# Editing a Three-Helix Minibinder Against a Bacterial Translational Machinery Protein

The target is a translational machinery protein from a Bacteroidota bacterium; the sequence used may be only one of its domains. The binder is a minibinder of 85 residues.

Target sequence: MKKQVGVWIDHRKAIIVRVRDDVEEIHSITSDVEKHARYAGGEPEDRRDHRFTNHLNAYYDKVISFLQDADAILILGPGEAKGEFEKRLLAEPFGAVIVGVETADKMTYHDIAAKVREYFLVSHEDIRHSNEE

Starting binder sequence: SKVQEALREFAKARHELLKNPDDLSKLEKAYNKAEEFKKIVENPELAESPEEAELAKKLYNALEDQFEVIFEEYRRRMKELKKKQ

Predicted starting complex, target first:
């Protein structure tokens, strides 16, 4: 059985959607990076950047811990986090393969699940549907 | 990498096709991108490294249904067009 997972991720939260034979499991992980970023005003720039990187990496590692048994991973997100997360995920050998990294602004769990299903679950009707109208 | 770029190009073309399933030019583009990716899978020496060749094989296996649907639908439509001529 292929364990197919989609991750929608930004710097504030990650939504993990597992697709298993028409059954979807959804997990949400919240980052604390925004809290630590707020009080960093006036700090030397390289000290602030180091602190943000540490919190971001810890957040990404937590998300990765939910993907340890995945075979295929789709990464979605609106900004820089998806690329940063991809780089972090690929820093260690996995059995999983990243099948895509795409920009996605939508945040509802339903929309994310639908996108993940589009990527992994496909039928001929999805492509043929107008020929028989 | 080359493999990842080729996969991204296929994914984009497939997404555009799904938005307009009737559009033969969208289907043809998705087909061409799928064929380009499959050539790397079938000819590992075209990859930048043995690691990239293995990645291409894993990606193709993970998305085999998405590739096969494109190949089958393109062939079906070409057969239909030939019959109408």
């Amino acid at each position: 059985m292929k364990k197919q997972v989609g991750v929608w991720i930004d710097h504030r939260k990650a939504i993990i959607v597992r697709v298993r034979d028409d059954v979807e499991e959804i997990h949400s992980i919240t980052s604390d990076v925004e809290k630590h970023a707020r009080y960093a005003g006036g700090e030397p720039e390289d000290r602030r950047d180091h602190r943000f990187t540490n919190h971001l990496n810890a957040y990404y590692d937590k998300v990765i811990s939910f993907l340890q048994d995945a075979d295929a991973i789709l990464i979605l997100g609106p900004g820089e986090a998806k690329g940063e997360f991809e780089k972090r995920l690929l820093a260690e050998p996995f059995g999983a393969v990243i099948v895509g990294v795409e920009t996605a602004d939508k945040m509802t769990y339903h929309d994310i699940a639908a996108k993940v299903r589009e990527y992994f679950l496909v039928s001929h009707e999805d492509i043929r549907h107008s020929n028989e109208e | 990498s080359k493999v990842q770029e080729a996969l991204r190009e296929f994914a984009k073309a497939r997404h555009e096709l799904l938005k307009n399933p009737d559009d033969l030019s969208k289907l043809e583009k998705a087909y061409n991108k799928a064929e380009e990716f499959k050539k790397i899978v079938e000819n590992p020496e075209l990859a930048e490294s043995p690691e990239e060749a293995e990645l291409a094989k894993k990606l193709y296996n993970a998305l085999e249904d998405q590739f096969e649907v494109i190949f089958e639908e393109y062939r079906r439509r070409m057969k239909e067009l030939k019959k109408k001529q």

The site combines a loop at target residues 94–99, a stretch running from helix into strand at 118–124, and a short helix and tail at 126–131. It offers greasy side chains (Val97, Val99, Val122, Ile127), charged ones (Glu118, Asp126, Arg128) and exposed backbone. The starting binder meets it mainly with helices 1 and 3. Binder Leu7, Leu59 and Leu63 rest against target Val99, binder Leu17 against Ile127, and binder Gln66 and Arg77 hydrogen-bond to target backbone.

Every structure here, and every gain, loss or tie, is calculated rather than measured. Each round applies its edits to the running best, the most favorable design so far.

Round 1. Scored A11V/D22Q. Verdict: a predicted gain, and a large one. Both edits are carried forward. On binder helix 1, Ala11 only grazes target Tyr119, whereas Val11 sits firmly against it. In the loop after that helix, Asp22 hydrogen-bonds to target Ser130; Gln22 gives that up and lies against His129. Nearby, binder Leu18 now reaches Val122. A likely factor is the larger greasy surface of valine beside an aromatic ring, but the two edits are not separated.

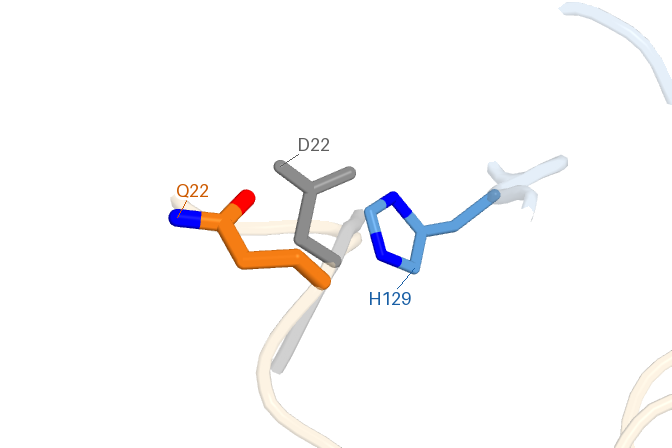
D22Q beside target His129, with the old side chain in gray, the new one in orange and the target's residue in blue; the old binder is laid onto the new pose. Here and below, any dashes link polar atoms that lie close in one sampled model; the description keeps to bonds found in a majority of the models.

Round 2. K58R/R77T weakens predicted binding, so the running best stands. Both positions are on binder helix 3. Lys58 rests on target Val97; Arg58 keeps that contact and adds hydrogen bonds to the backbone of Gly95 and Ala96. At the other end, Arg77 hydrogen-bonds to the backbone of Ile127 and touches His129, while Thr77 keeps only the His129 contact. The shorter threonine may cost more than the arginine brings, though the pair cannot settle it.

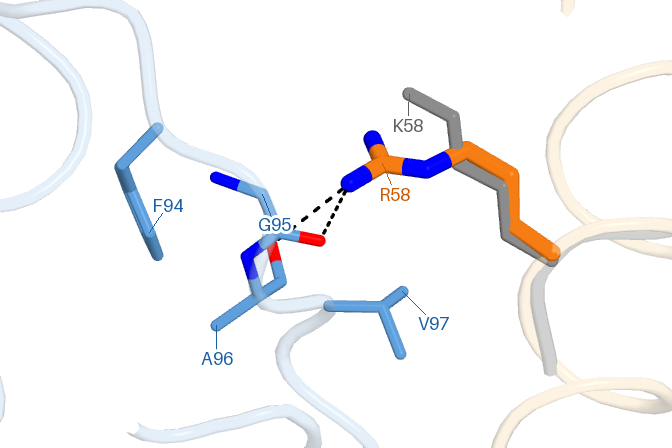
K58R with target Phe94, Gly95, Ala96 and Val97.

Round 3. Scored the V69Q/R77W variant; verdict detrimental, by a wide predicted margin. It is not kept. In the running best, Val69 on binder helix 3 nestles against target Ser123, His124 and Ile127, and Arg77 hydrogen-bonds to the backbone of Ile127. The variant's placement is too uncertain for its new contacts to be read. Glutamine is more polar than valine, which may suit the Ile127 side of this pocket poorly; the share owed to tryptophan is unknown.

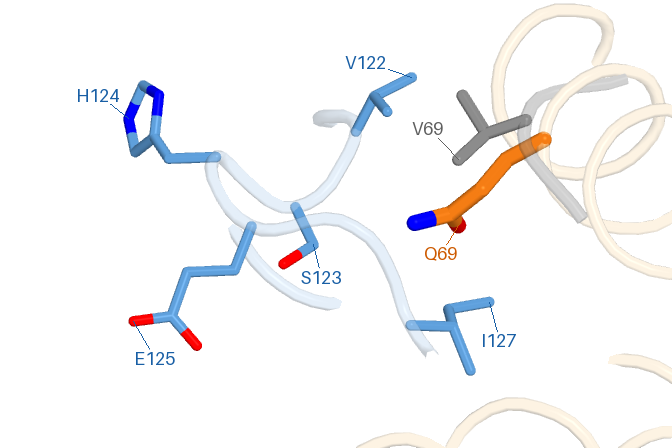
V69Q with target Val122, Ser123, His124, Glu125 and Ile127.

Round 4. Scored L18F/L55P. Verdict: a large predicted loss, and the edits are dropped. Leu18, on binder helix 1, lies against target Val122, Asp126 and Ile127. Leu55, near the start of helix 3, merely brushes Val97. No reliable docked arrangement emerges for the variant. Proline commonly disrupts a helix, so L55P could do harm without losing much contact, and the result cannot be pinned on phenylalanine.

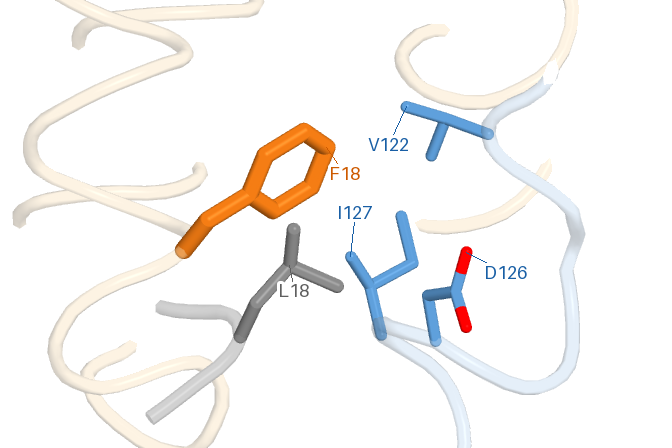
L18F with target Val122, Asp126 and Ile127.

Round 5. H15F/R76Y weakens predicted binding, and the running best is unchanged. His15 on binder helix 1 hydrogen-bonds to target Glu118; Phe15 still touches Glu118 but cannot make that bond. Arg76 on helix 3 sits near target Arg128, an unfavorable pairing of like charges, yet it also hydrogen-bonds to the backbone of His129. Tyr76 only skims Asn131. Removing the charge clash does not pay here, plausibly because polar contacts go too.

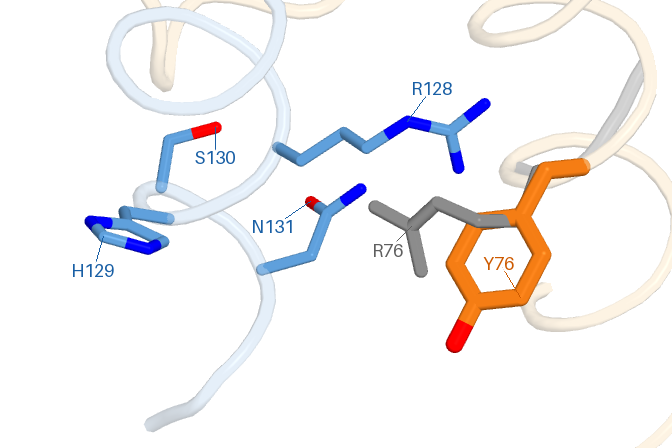
R76Y with target Arg128, His129, Ser130 and Asn131.

Round 6. Scored the Q4V/L81M variant; verdict detrimental, with a large predicted drop. Neither edit is retained. Binder Gln4, near the start of helix 1, hydrogen-bonds through its side chain to the backbone of target Ile98. Valine has no side-chain group that can do this, a probable handicap. Leu81, late in helix 3, has no lasting contact with the target. The variant's pose is not dependable, so what replaces the lost bond is unknown.

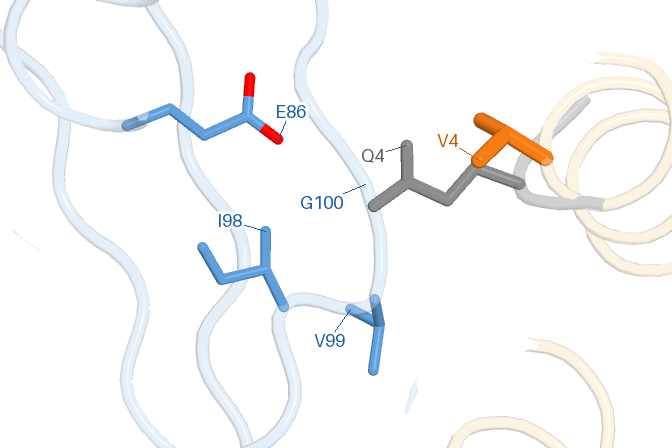
Q4V with target Glu86, Ile98, Val99 and Gly100, the variant laid onto the earlier design's pose.

Round 7. Scored R14K/P21N. Verdict: a predicted loss, so the running best remains. Lys14 on binder helix 1 keeps Arg14's hydrogen bonds to the backbone of target Glu118 and Tyr119 but loses its contact with Val122. In the following loop, Pro21 leans on Ile127; Asn21 does too, and adds His129 and a hydrogen bond to the backbone of Asp126. Elsewhere, binder His15 loses its bond to Glu118 and Leu18 lets go of Val122. Added polar contacts apparently do not make up for these losses.

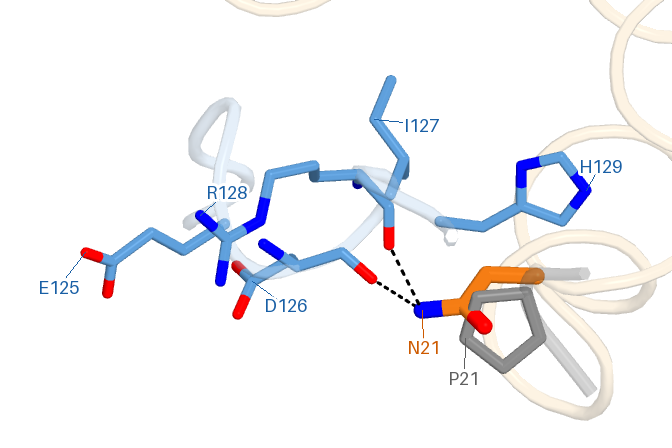
P21N with target Glu125, Asp126, Ile127, Arg128 and His129.

Round 8. K58M/E73Q weakens predicted binding severely, and neither edit goes forward. Both lie on binder helix 3. Lys58 rests on target Val97, while Glu73 touches Ile127 and hydrogen-bonds to the backbone of His129. The edits remove one positive and one negative charge. Glu73 also sits in a neighborhood containing target Arg128, so losing its negative charge may hurt. The variant has no trustworthy pose, and the two effects stay entangled.

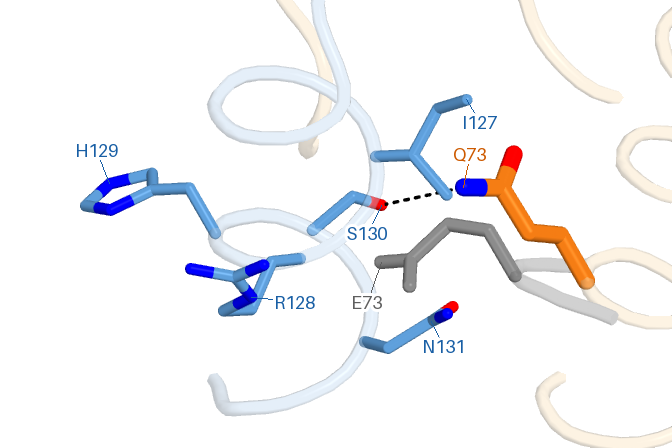
E73Q with target Ile127, Arg128, His129, Ser130 and Asn131.

Round 9. Scored the Q66V/E72K variant; verdict detrimental, again by a large predicted margin. The running best stays. Gln66, midway along binder helix 3, touches target Phe120, Leu121 and Val122 and hydrogen-bonds to the backbone of Phe120 and Val122. Val66 keeps contact with Phe120 and Val122 but loses both bonds. Glu72 hydrogen-bonds to His124; Lys72 only lies against it. The lost hydrogen bonds are a reasonable suspect, though they disappear at both positions together.

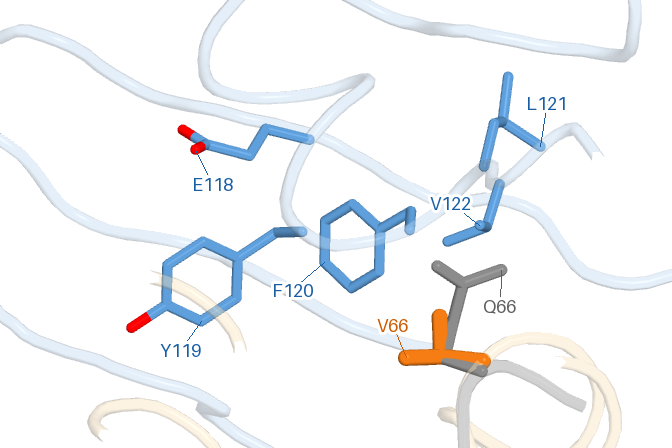
Q66V with target Glu118, Tyr119, Phe120, Leu121 and Val122.

Round 10. Scored V41A/K58R. Verdict: a predicted gain, and both edits join the running best. Residue 41, on binder helix 2, has no lasting target contact before or after. On helix 3, Arg58 retains Lys58's contact with target Val97 and adds hydrogen bonds to the backbone of Gly95 and Ala96, just as in round 2. Those bonds are the likeliest visible source of the gain, but a contribution from V41A cannot be excluded.

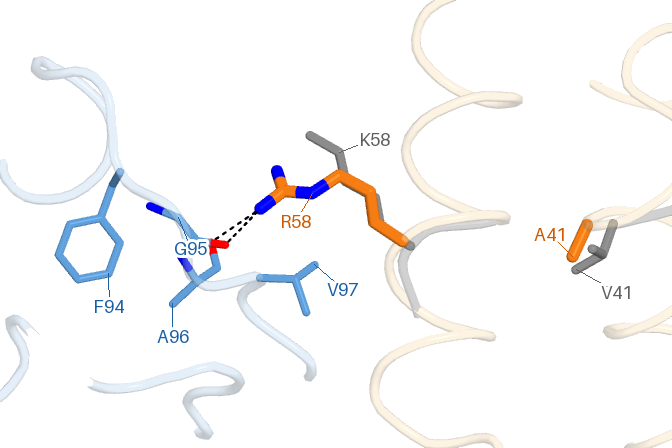
K58R and V41A with target Phe94, Gly95, Ala96 and Val97.

Round 11. I40M/R77T improves predicted binding, and both edits are carried forward. Residue 40, on binder helix 2, does not engage the target with either side chain. On helix 3, Arg77 gives up its hydrogen bond to the backbone of target Ile127, and Thr77 rests on His129. Binder Leu18 gains contact with Asp126 and Ile127, and Gln22 hydrogen-bonds to the backbone of Arg128. This design differs from the losing variant of round 2 only by V41A and I40M. The contacts do not show how those two helix 2 edits tip the balance.

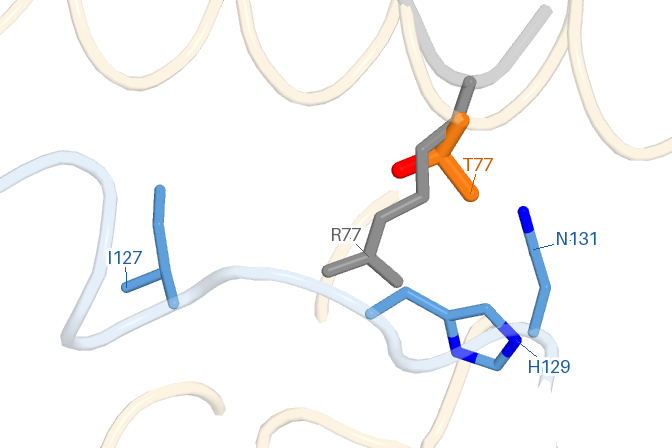
R77T with target Ile127, His129 and Asn131.

Round 12. Scored the Q22D/L24S variant; verdict detrimental, with a large predicted loss. It is set aside. Gln22, in the binder's first loop, hydrogen-bonds to target His129 and to the backbone of Arg128 and Ser130; Asp22 holds none of this. Leu24, at the start of helix 2, rests against His129, and the smaller, polar Ser24 does not. Binder Leu17 also loses Ile127. The shorter side chains may simply leave this edge uncovered, with the blame shared between them.

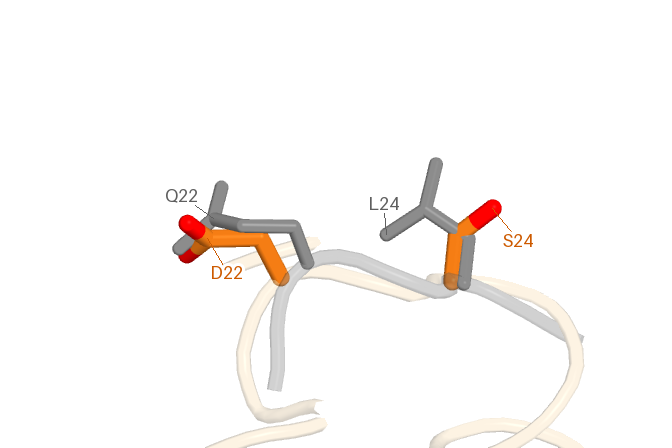
Q22D and L24S, the old binder laid onto the new pose, with no target residue close enough to be drawn.

Round 13. Scored L7M/K84G. Verdict: neutral as predicted, so the running best is left as it was. Leu7 on binder helix 1 sits against target Val99, and Met7 scarcely reaches it. Lys84, at the far end of helix 3, hydrogen-bonds to the backbone of Asn131, and Gly84 makes no lasting contact. Both contacts fade with little predicted cost, which suggests that these outlying positions matter less, unless one edit masks the other.

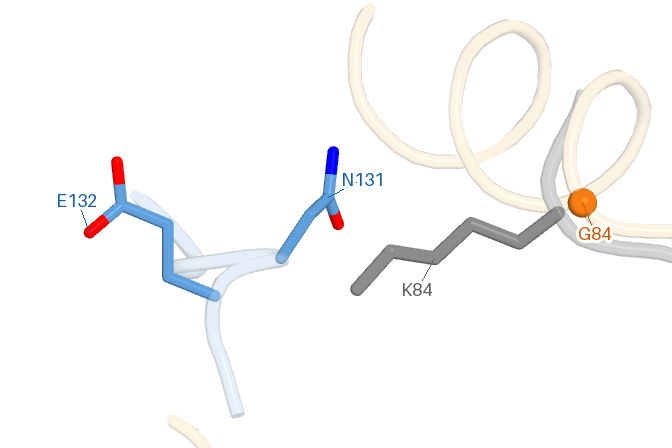
K84G with target Asn131 and Glu132.

Round 14. Q22D/L59W weakens predicted binding by a large margin, and the running best holds. The first edit again removes the loop glutamine that bonds to target His129 and to the backbone of Arg128 and Ser130. The second replaces Leu59 on binder helix 3, which fits against Val97 and Val99. Tryptophan is greasy as well, but far bulkier, and may not fit the same space. No settled pose exists to test that, or to divide the loss.

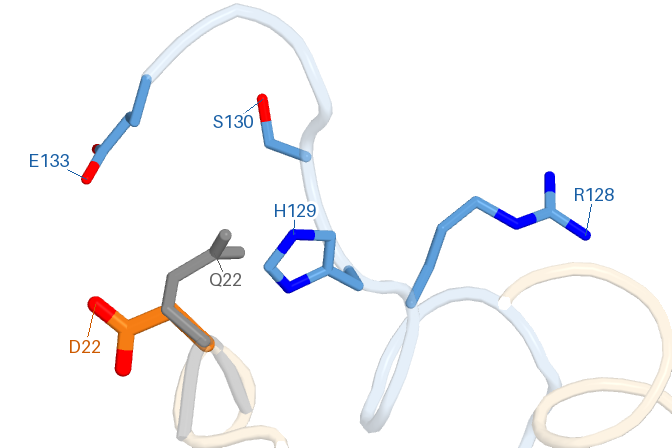
Q22D with target Arg128, His129, Ser130 and Glu133, the variant laid onto the earlier design's pose.

Round 15. Scored the P21N/L63H variant; verdict detrimental, and the predicted fall is large. Neither edit survives. Pro21 in the binder loop leans on target Ile127, as it did in round 7. Leu63 on helix 3 touches Val99 and Phe120. Histidine is more polar than leucine, a doubtful match for those two greasy neighbors. The variant's position on the target is unclear, so this stays an inference, and P21N may contribute.

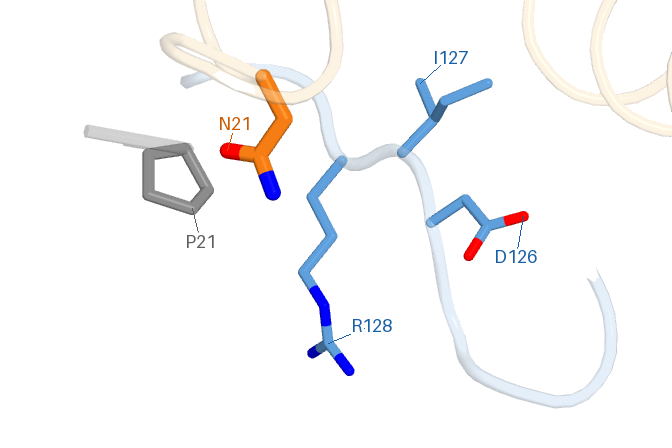
P21N with target Asp126, Ile127 and Arg128.

Round 16. Scored L18Q/A62Q. Verdict: a large predicted loss, and the running best is kept. Leu18 on binder helix 1 now touches target Glu118, Val122, Asp126 and Ile127. Ala62 on helix 3 hydrogen-bonds to Lys2 through its own backbone. Glutamine at 18 puts a polar group where leucine meets Val122 and Ile127, a plausible penalty. At 62 it adds bulk. The interface is not modelled with confidence, and the two changes cannot be told apart.

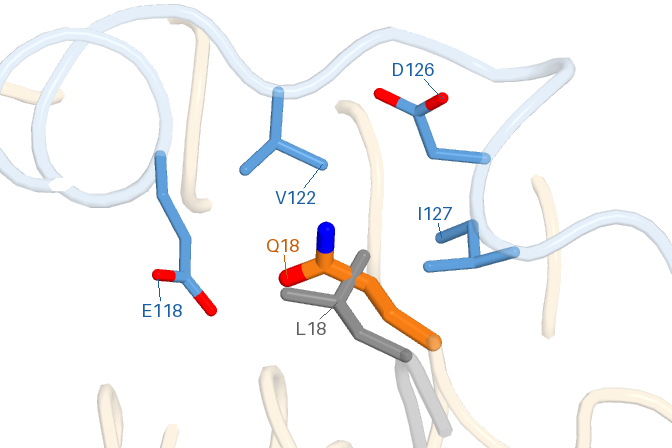
L18Q with target Glu118, Val122, Asp126 and Ile127.

Round 17. R58K/Q66F weakens predicted binding greatly, so neither edit is adopted. Both are on binder helix 3. The first undoes the lysine-to-arginine change, putting at risk the hydrogen bonds to the backbone of target Gly95 and Ala96. The second replaces Gln66, which bonds to the backbone of Phe120 and Val122. Phenylalanine, like the valine of round 9, has no side-chain group for such bonds. The new contacts cannot be read, and the edits may share the damage.

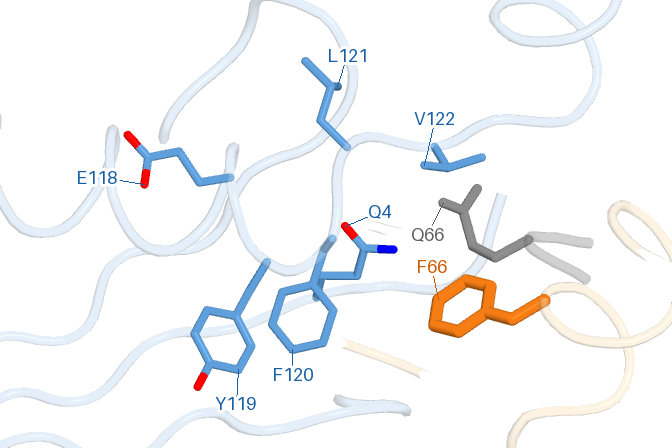
Q66F with target Gln4, Glu118, Tyr119, Phe120, Leu121 and Val122.

Round 18. Scored the A62Y/D65N variant; verdict detrimental, by a wide predicted margin. The running best is retained. Ala62 on binder helix 3 has a small side chain and bonds to target Lys2 through its backbone. Tyrosine there is much larger and could crowd the approach. Asp65, one turn along, only grazes Phe120, and asparagine removes its negative charge. With no dependable pose, crowding is a suggestion rather than an observation.

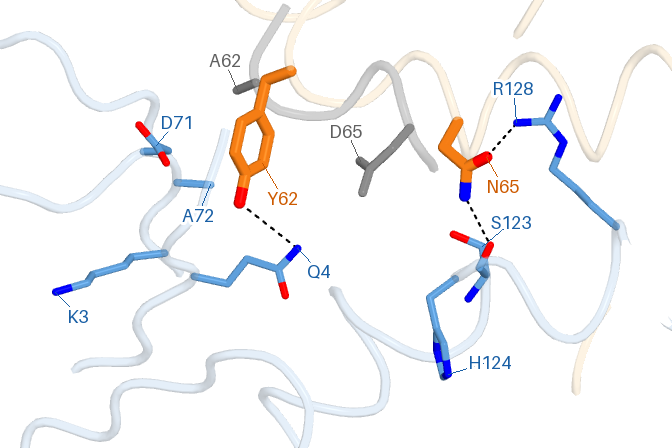
A62Y and D65N with target Lys3, Gln4, Asp71, Ala72, Ser123, His124 and Arg128.

Round 19. Scored L18K/Q66Y. Verdict: a large predicted loss, and neither edit is kept. Lys18 places a positive charge where Leu18 touches target Val122 and Ile127; nearby Glu118 and Asp126 evidently do not rescue the design. Tyr66 can still hydrogen-bond, unlike valine or phenylalanine, but it is bulkier than glutamine and may not fit in its place. The variant's pose is unreliable, and both positions change at once.

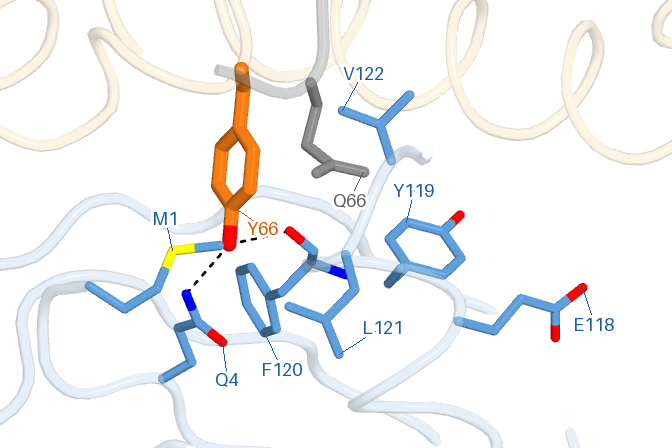
Q66Y with target Met1, Gln4, Glu118, Tyr119, Phe120, Leu121 and Val122.

The overall best is therefore the design from round 11, predicted to be far better than the start. It carries A11V, D22Q, I40M, V41A, K58R and R77T.

Final binder sequence: SKVQEALREFVKARHELLKNPQDLSKLEKAYNKAEEFKKMAENPELAESPEEAELAKRLYNALEDQFEVIFEEYRRTMKELKKKQ

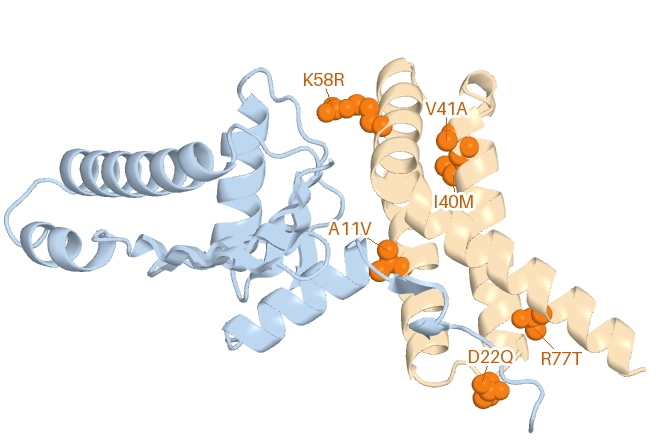
The whole final complex, with the target in pale blue, the binder in pale orange and the side chains that differ from the start as orange spheres.

What does this target want from a binder? The predictions favor a greasy core with polar groups placed to meet exposed backbone. At binder position 18, leucine suits the patch formed by target Val122 and Ile127; phenylalanine, glutamine and lysine all accompany large losses. At 66, glutamine both touches Phe120, Leu121 and Val122 and bonds to backbone; valine, phenylalanine and tyrosine all fare much worse. Each of those variants carried a second edit, so the pattern is suggestive, not proof.

Around the core, the predictions favor valine at 11 against Tyr119, leucine at 59 and 63 near Val99, and valine at 69 near Ile127. In the loop, glutamine at 22 does better than aspartate whenever the two are exchanged, and proline at 21 does better than asparagine, always with another edit present. Arginine at 58 brings bonds to the backbone of Gly95 and Ala96, but its benefit depends on what accompanies it. Threonine at 77 also loses in one setting and gains in another, and the helix 2 changes at 40 and 41 matter without touching the target.

The things to avoid are polar or oversized replacements in the greasy core, larger side chains at 62, proline within helix 3, and the loss of side chains that bond to backbone, such as glutamine at 4. Positions 7 and 84 appear more forgiving. All of this describes what the predictions favor; whether any of these designs truly binds remains unknown.